Student: This site offers exposed strand backbone, greasy side chains and scattered charges. How can a minibinder satisfy the polar groups while covering the oily ones? The target is a transthyretin-like family protein from Panagrellus redivivus.

Target sequence: MKLHVVLLVVAFQLVSADERKFYAIKGRIFCNGAVIPKFVFKTVEHDTFKDDVREYYAYQSTIDLEAFDDDGFFNFDLELELIIPFKCGSCQGAIVRNIGTNYQFDSLAAAQSNVYRFGDIELSKLCRYFFSY

Starting binder: MKLTFKPLSFGGINMLRVYIDGKVAPVVLMNPDTDKFAVLDEDDTPIELTAEQLEEIRDEYKKAYG

Predicted structure:
Amino acid sequence: MKLHVVLLVVAFQLVSADERKFYAIKGRIFCNGAVIPKFVFKTVEHDTFKDDVREYYAYQSTIDLEAFDDDGFFNFDLELELIIPFKCGSCQGAIVRNIGTNYQFDSLAAAQSNVYRFGDIELSKLCRYFFSY
Amino acid sequence: MKLTFKPLSFGGINMLRVYIDGKVAPVVLMNPDTDKFAVLDEDDTPIELTAEQLEEIRDEYKKAYG
């Protein structure tokens, strides 16, 4: 079709600049069996031109996030990371999880039916590698 | 295997993200008293690194944070 060339311009227009991807994340972290009253976590969406970084507070050990992000014009998939920095006793660290495209959806309802769950993480057990006897 | 790094600093915590052959390591740990590092997989199992690779992590941490 001759209009294909015409839509060099249309290719930019008809490829929607905004395509929302919804996701839901649930899980908990604990330090020495104790509830963590408040902590910070991030999501990072890596885009060809810039990263989209979002910071959140979590309460009572619990992450329970429902969110969305827009794909950029030149990037059709979210490369999404969940990042949980922590300090527990004499060790510190970061938990990083890729939220794969199989957990990213075109609607909130679909995301709510397919939640990314990382379970319960006891931070002191992760840190035991520094205190192995 | 090839390590690359991105700094991570917020919430009063200075850490690194560690990428192994382009894939982010699921857990990075540091003992600030000893400057020892460990890297775990998604099953919380240590990823076996050579002494040179552990030193590379330590050097990158020092480069980023002093």

Tutor: That takes a balance of hydrogen bonding and packing. All structures and binding effects here are computed predictions, not measurements. Positions refer to the binder, while labels such as F86 name target residues.

Student: What happens with V to L at position 27 and L to Q at position 40? Both are on strands: the valine grazes I95 and its neighbors, and the leucine covers L126 and Y129.

Tutor: The pair is predicted to diminish binding. The new leucine reaches F86, I95 and L126, while glutamine hydrogen-bonds to the L126 backbone. Lost greasy cover at position 40 may outweigh those gains.

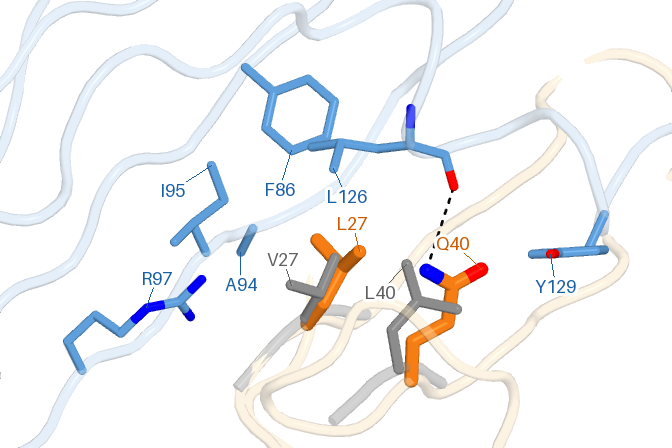
V to L at position 27 and L to Q at position 40 near F86, L126 and Y129, with old side chains gray, new ones orange and target residues blue. Dashes in these pictures mark polar contacts in a single prediction; the description keeps to bonds found in a majority of the models.

Student: Then L to I at position 8, which rests on I83, and P to A at position 26, a loop residue with backbone bonds to V96 and R97?

Tutor: This variant is far less likely to bind, by the model, and has no reliable placement. Proline's rigidity may position those bonds, though either mutation could be responsible.

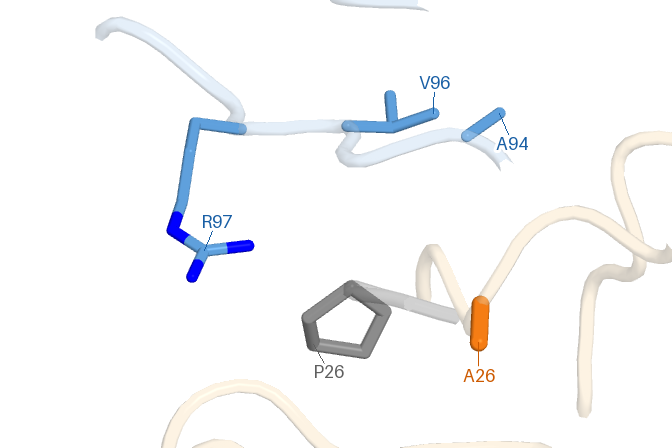
P to A at position 26, overlaid on the earlier pose near V96 and R97.

Student: How about two loop mutations, G to Q at position 12, which brushes K87, and T to L at position 45, which has no steady partner?

Tutor: They are predicted to be harmless, but the baseline stays. Glutamine finds no lasting contact and leucine only skims Y129, suggesting both are peripheral.

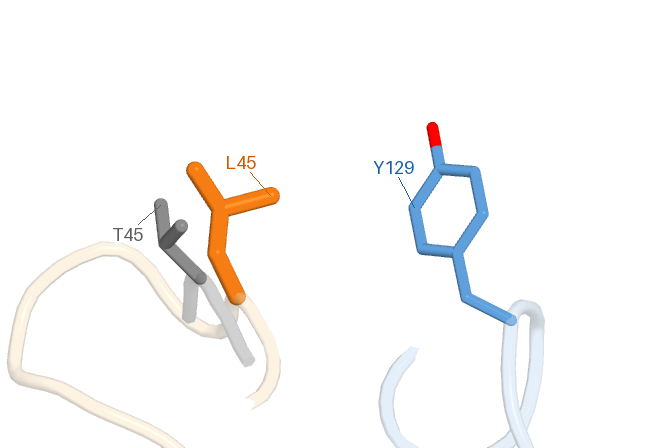
T to L at position 45 beside Y129.

Student: And K to Q at position 6, faintly touching H46 and D51, with V to W at position 27, which grazes I95 and L126?

Tutor: That step is predicted to be harmful. Glutamine holds nothing, while tryptophan packs against F86, I95, R97, I121 and L126. The binder's arginine at position 17 leaves I83, so the bulk may shift the fit.

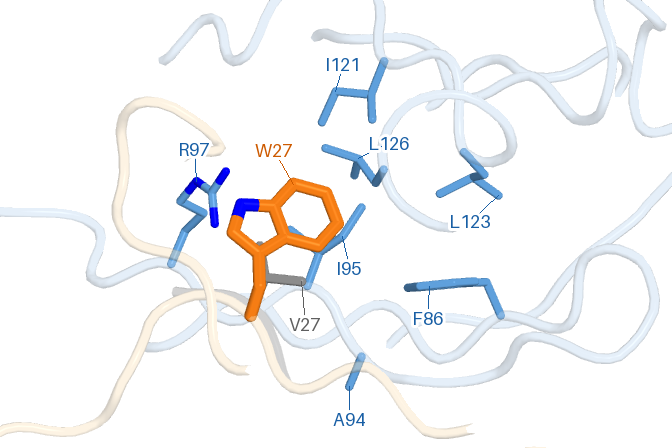
V to W at position 27 among F86, I95, R97 and L126.

Student: What of F to Y at position 10 and L to F at position 29? These strand residues lie on V40, F41, K42 and P85, and on F86, L126, C127 and F130, respectively.

Tutor: Binding is predicted to diminish sharply, with no trustworthy pose. An added hydroxyl or a wider ring might disrupt these packed patches.

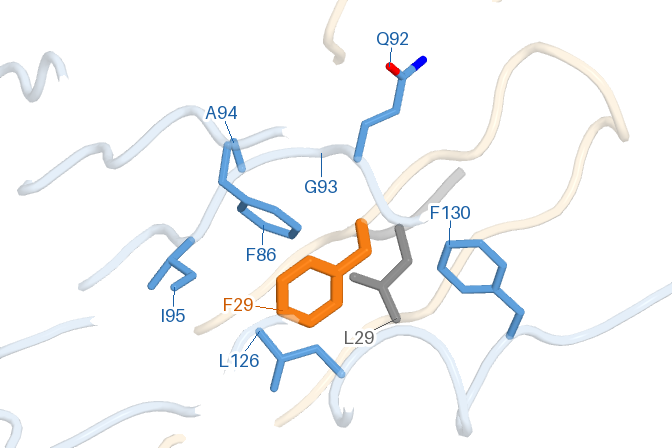
L to F at position 29 near F86, L126 and F130.

Student: Suppose we take Y to F at position 19, a strand residue hydrogen-bonded to E81, and P to W at position 26, bonded to V96 and R97?

Tutor: By the model, the result is less likely to bind. Neither new residue keeps a steady contact. Phenylalanine lacks the hydroxyl for E81, and tryptophan may unsettle the loop.

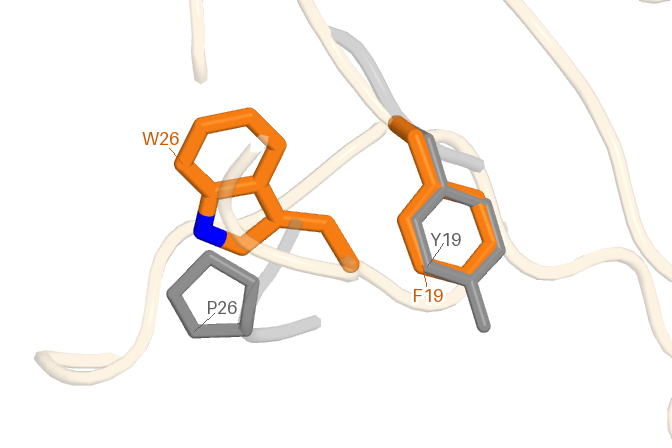
Y to F at position 19 and P to W at position 26, with the old binder overlaid on the new pose and no target residue close enough to draw.

Student: What about V to L at position 28, which pairs its backbone with A94, plus L to F at position 29, against F86, L126, C127 and F130?

Tutor: Together they are predicted to be very harmful. The A94 bond survives, but phenylalanine packs only on Q92 and F130. The ring may not fit where leucine sits.

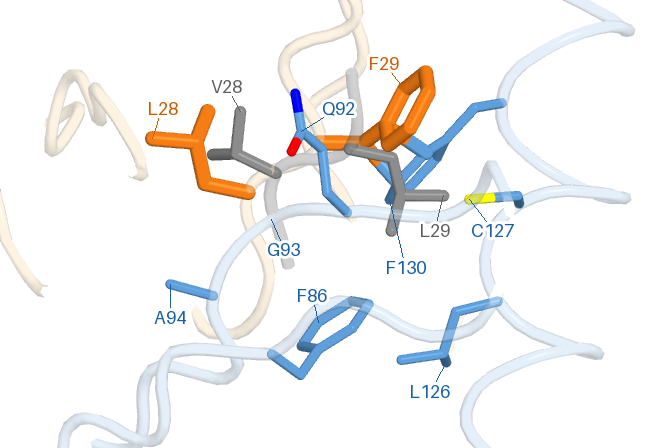
V to L at position 28 and L to F at position 29 near A94, Q92 and F130.

Student: And L to E at position 29, in that same patch, with A to L at position 38, a strand residue just touching F130?

Tutor: The model makes binding far less likely and settles on no convincing pose. Burying a charge is probably costly, and leucine may add crowding.

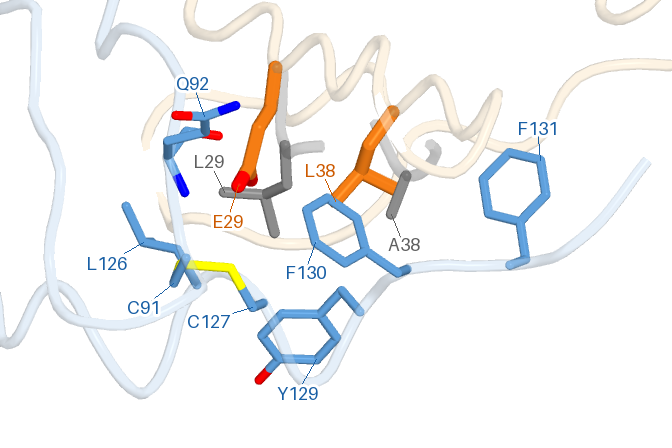
L to E at position 29 and A to L at position 38 near L126, C127 and F130.

Student: How does L to A at position 29 fare there, alongside P to L at position 46, a loop residue on Y129?

Tutor: This pair is predicted to boost binding and becomes the baseline. Alanine only brushes the patch, leucine keeps Y129, and the binder's positions 13 and 27 gain packing on G93 and L126, respectively. A smaller side chain may let the strands settle closer, though the credit cannot be divided.

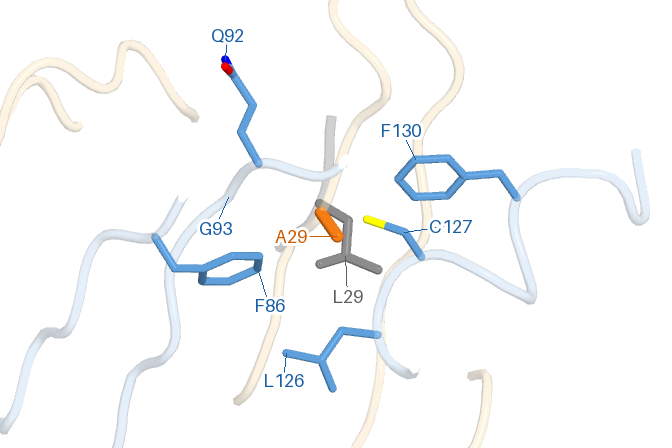
L to A at position 29 near F86, L126 and F130.

Student: From there, what about L to W at position 40, on L126 and Y129, and R to A at position 58, a helix residue hydrogen-bonded to Y133?

Tutor: Predicted binding diminishes greatly. Tryptophan stays on L126 and bonds to its backbone but loses Y129, while alanine cannot bond to Y133. Either loss could matter.

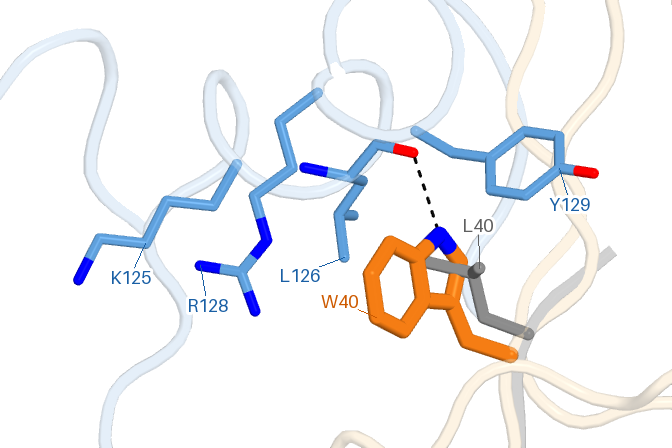
L to W at position 40 near L126 and Y129.

Student: And P to I at position 32, in a loop against Q92, with A to S at position 38, now packed on F130?

Tutor: The design is more likely to bind, by the model, so both mutations join the baseline. Isoleucine packs on S90 and Q92 and forms a backbone bond with S90, plausibly through the NH that proline lacks. Serine bonds to the backbone of L126 and R128. Both may contribute.

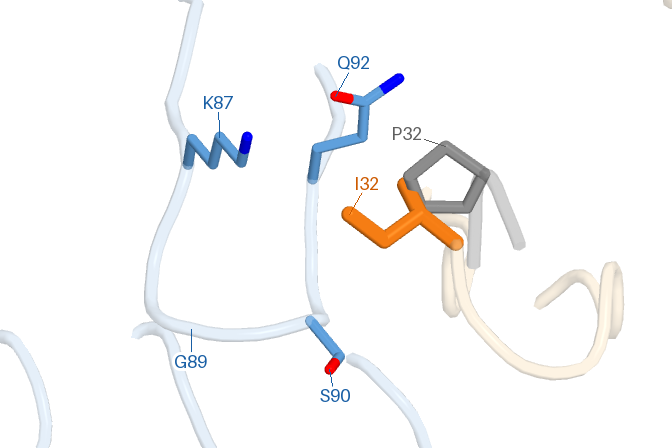
P to I at position 32 beside S90 and Q92.

Student: What follows from F to K at position 10, on the patch around V40 and P85, and I to K at position 13, a strand residue on P85, F86, Q92 and G93?

Tutor: That is predicted to be severely harmful. Neither lysine holds a contact, probably because charged, flexible chains suit this largely nonpolar surface poorly.

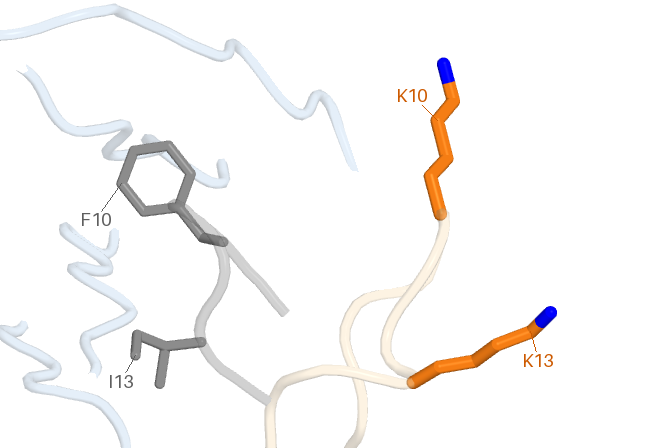
F to K at position 10 and I to K at position 13, with the old binder overlaid on the new pose and no target residue near enough to draw.

Student: Then V to E at position 27, now on L126, and I to L at position 32, on S90 and Q92?

Tutor: Predicted binding hardly changes, so neither is kept. Glutamate trades L126 for I95 and a salt bridge with R97, perhaps an even exchange. Leucine preserves the S90 backbone bond and reaches K87.

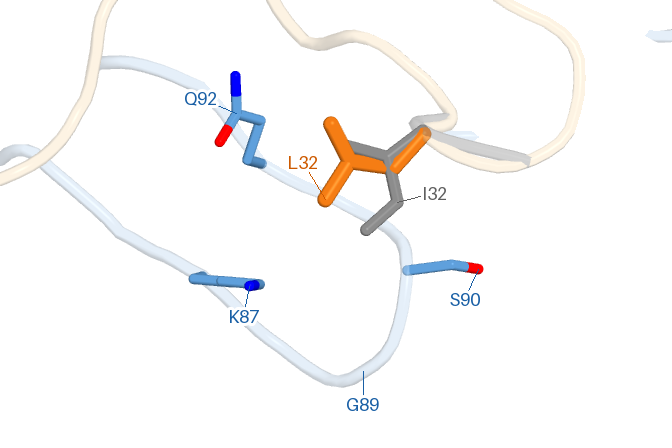
I to L at position 32 near K87, S90 and Q92.

Student: What about K to E at position 36, a strand residue on Y129 and Y133, and L to Y at position 46, now on R128, Y129 and F130?

Tutor: The step is predicted to be harmless, and the baseline stands. Glutamate moves to F130, while tyrosine packs on L126, C127 and R128 and bonds to the backbone of K125 and C127. The new contacts seem merely to replace the old.

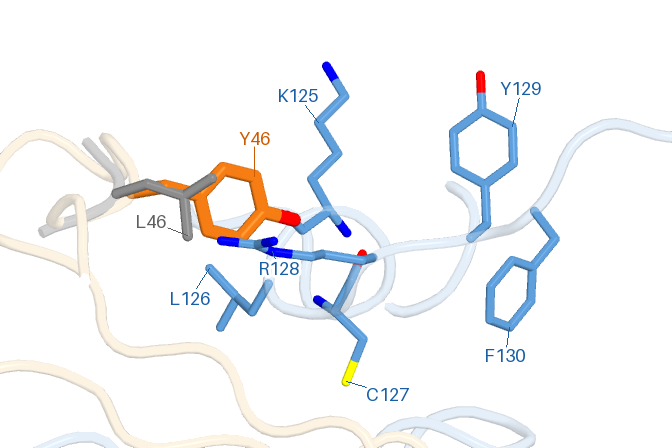
L to Y at position 46 near K125, C127 and R128.

Student: And in the loop, E to H at position 42, against R97, with I to F at position 47, grazing F130?

Tutor: The model finds binding about equally likely, and neither is adopted. Both keep the same contacts, so negative charge at position 42 appears dispensable.

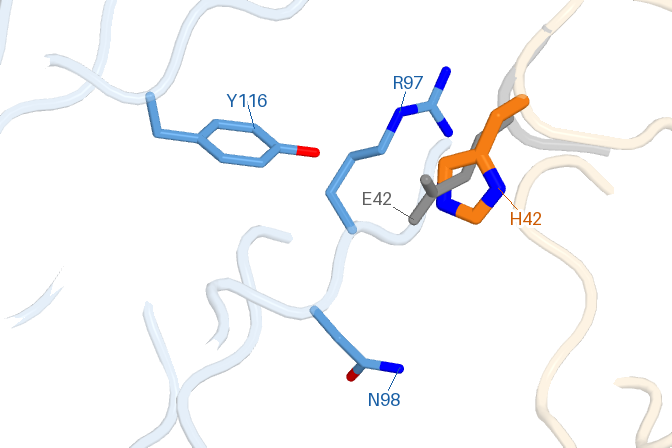
E to H at position 42 beside R97.

Student: How about E to K at position 48, a loop residue on F130, and L to A at position 54, a helix residue on Y133?

Tutor: These are predicted to be harmless, leaving the baseline unchanged. Both contacts persist, suggesting little demand for a particular charge or size.

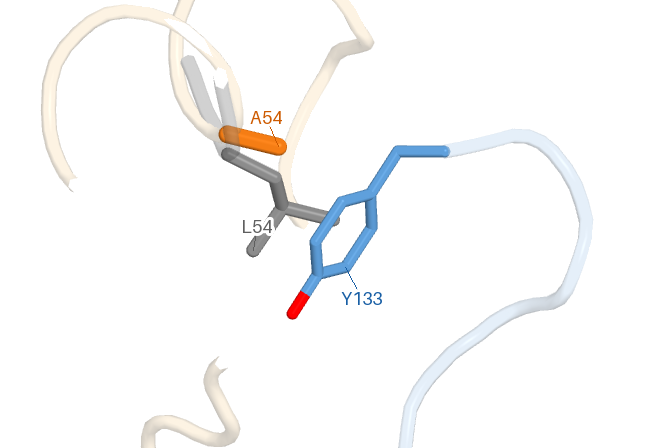
L to A at position 54 beside Y133.

Student: What of P to W at position 26, bonded to V96 and R97, with F to K at position 37, whose strand backbone bonds to Y133?

Tutor: The variant is much less likely to bind, by the model, and has no dependable pose. Every proline replacement here accompanies a predicted loss, although never as a lone mutation.

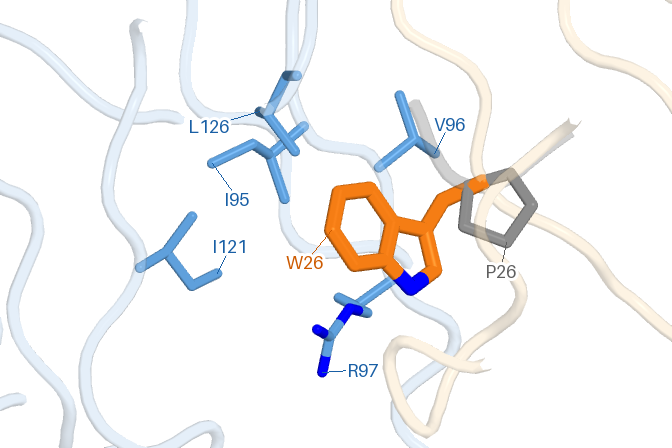
P to W at position 26 near V96 and R97.

Student: And I to L at position 32, on S90 and Q92, with F to D at position 37, bonded to Y133?

Tutor: This is predicted to diminish binding steeply. Leucine keeps the S90 bond, while aspartate's backbone bonds to Y129 instead. Since the same leucine is tolerated in another pairing, suspicion falls on position 37, where phenylalanine may support the binder's fold.

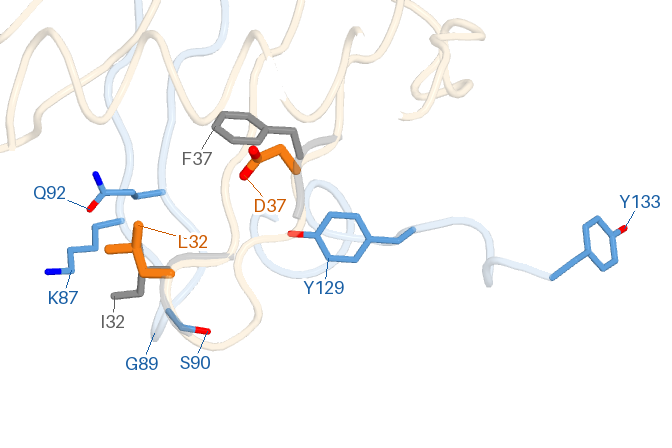
I to L at position 32 and F to D at position 37 near S90, Y129 and Y133.

Student: Which design comes out best overall?

Tutor: The one carrying L to A at position 29, P to I at position 32, A to S at position 38 and P to L at position 46. By the model, it is far more likely to bind than the start, and its interface is confidently predicted.

Final binder: MKLTFKPLSFGGINMLRVYIDGKVAPVVAMNIDTDKFSVLDEDDTLIELTAEQLEEIRDEYKKAYG

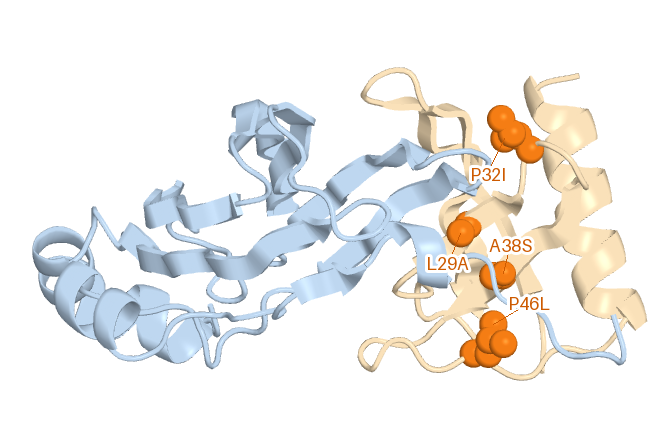
The final complex, with the target pale blue, the binder pale orange and side chains that differ from the start as orange spheres.

Student: So what does this target want?

Tutor: The predictions favor backbone pairing from positions 26, 28, 30 and 32 to V96, A94, Q92 and S90, with proline at 26 and isoleucine or leucine at 32. They favor nonpolar side chains at positions 10 and 13 around P85, and arginine at 17 retains a salt bridge to E81. Near L126 and Y129, they favor a small residue at 29, serine at 38, phenylalanine at 37, leucine at 40 and leucine or tyrosine at 46.

They argue against a ring or negative charge at 29, charges at 10, 13 or 37, and larger greasy residues at 27. Because the mutations come in pairs, each single-position preference remains an inference.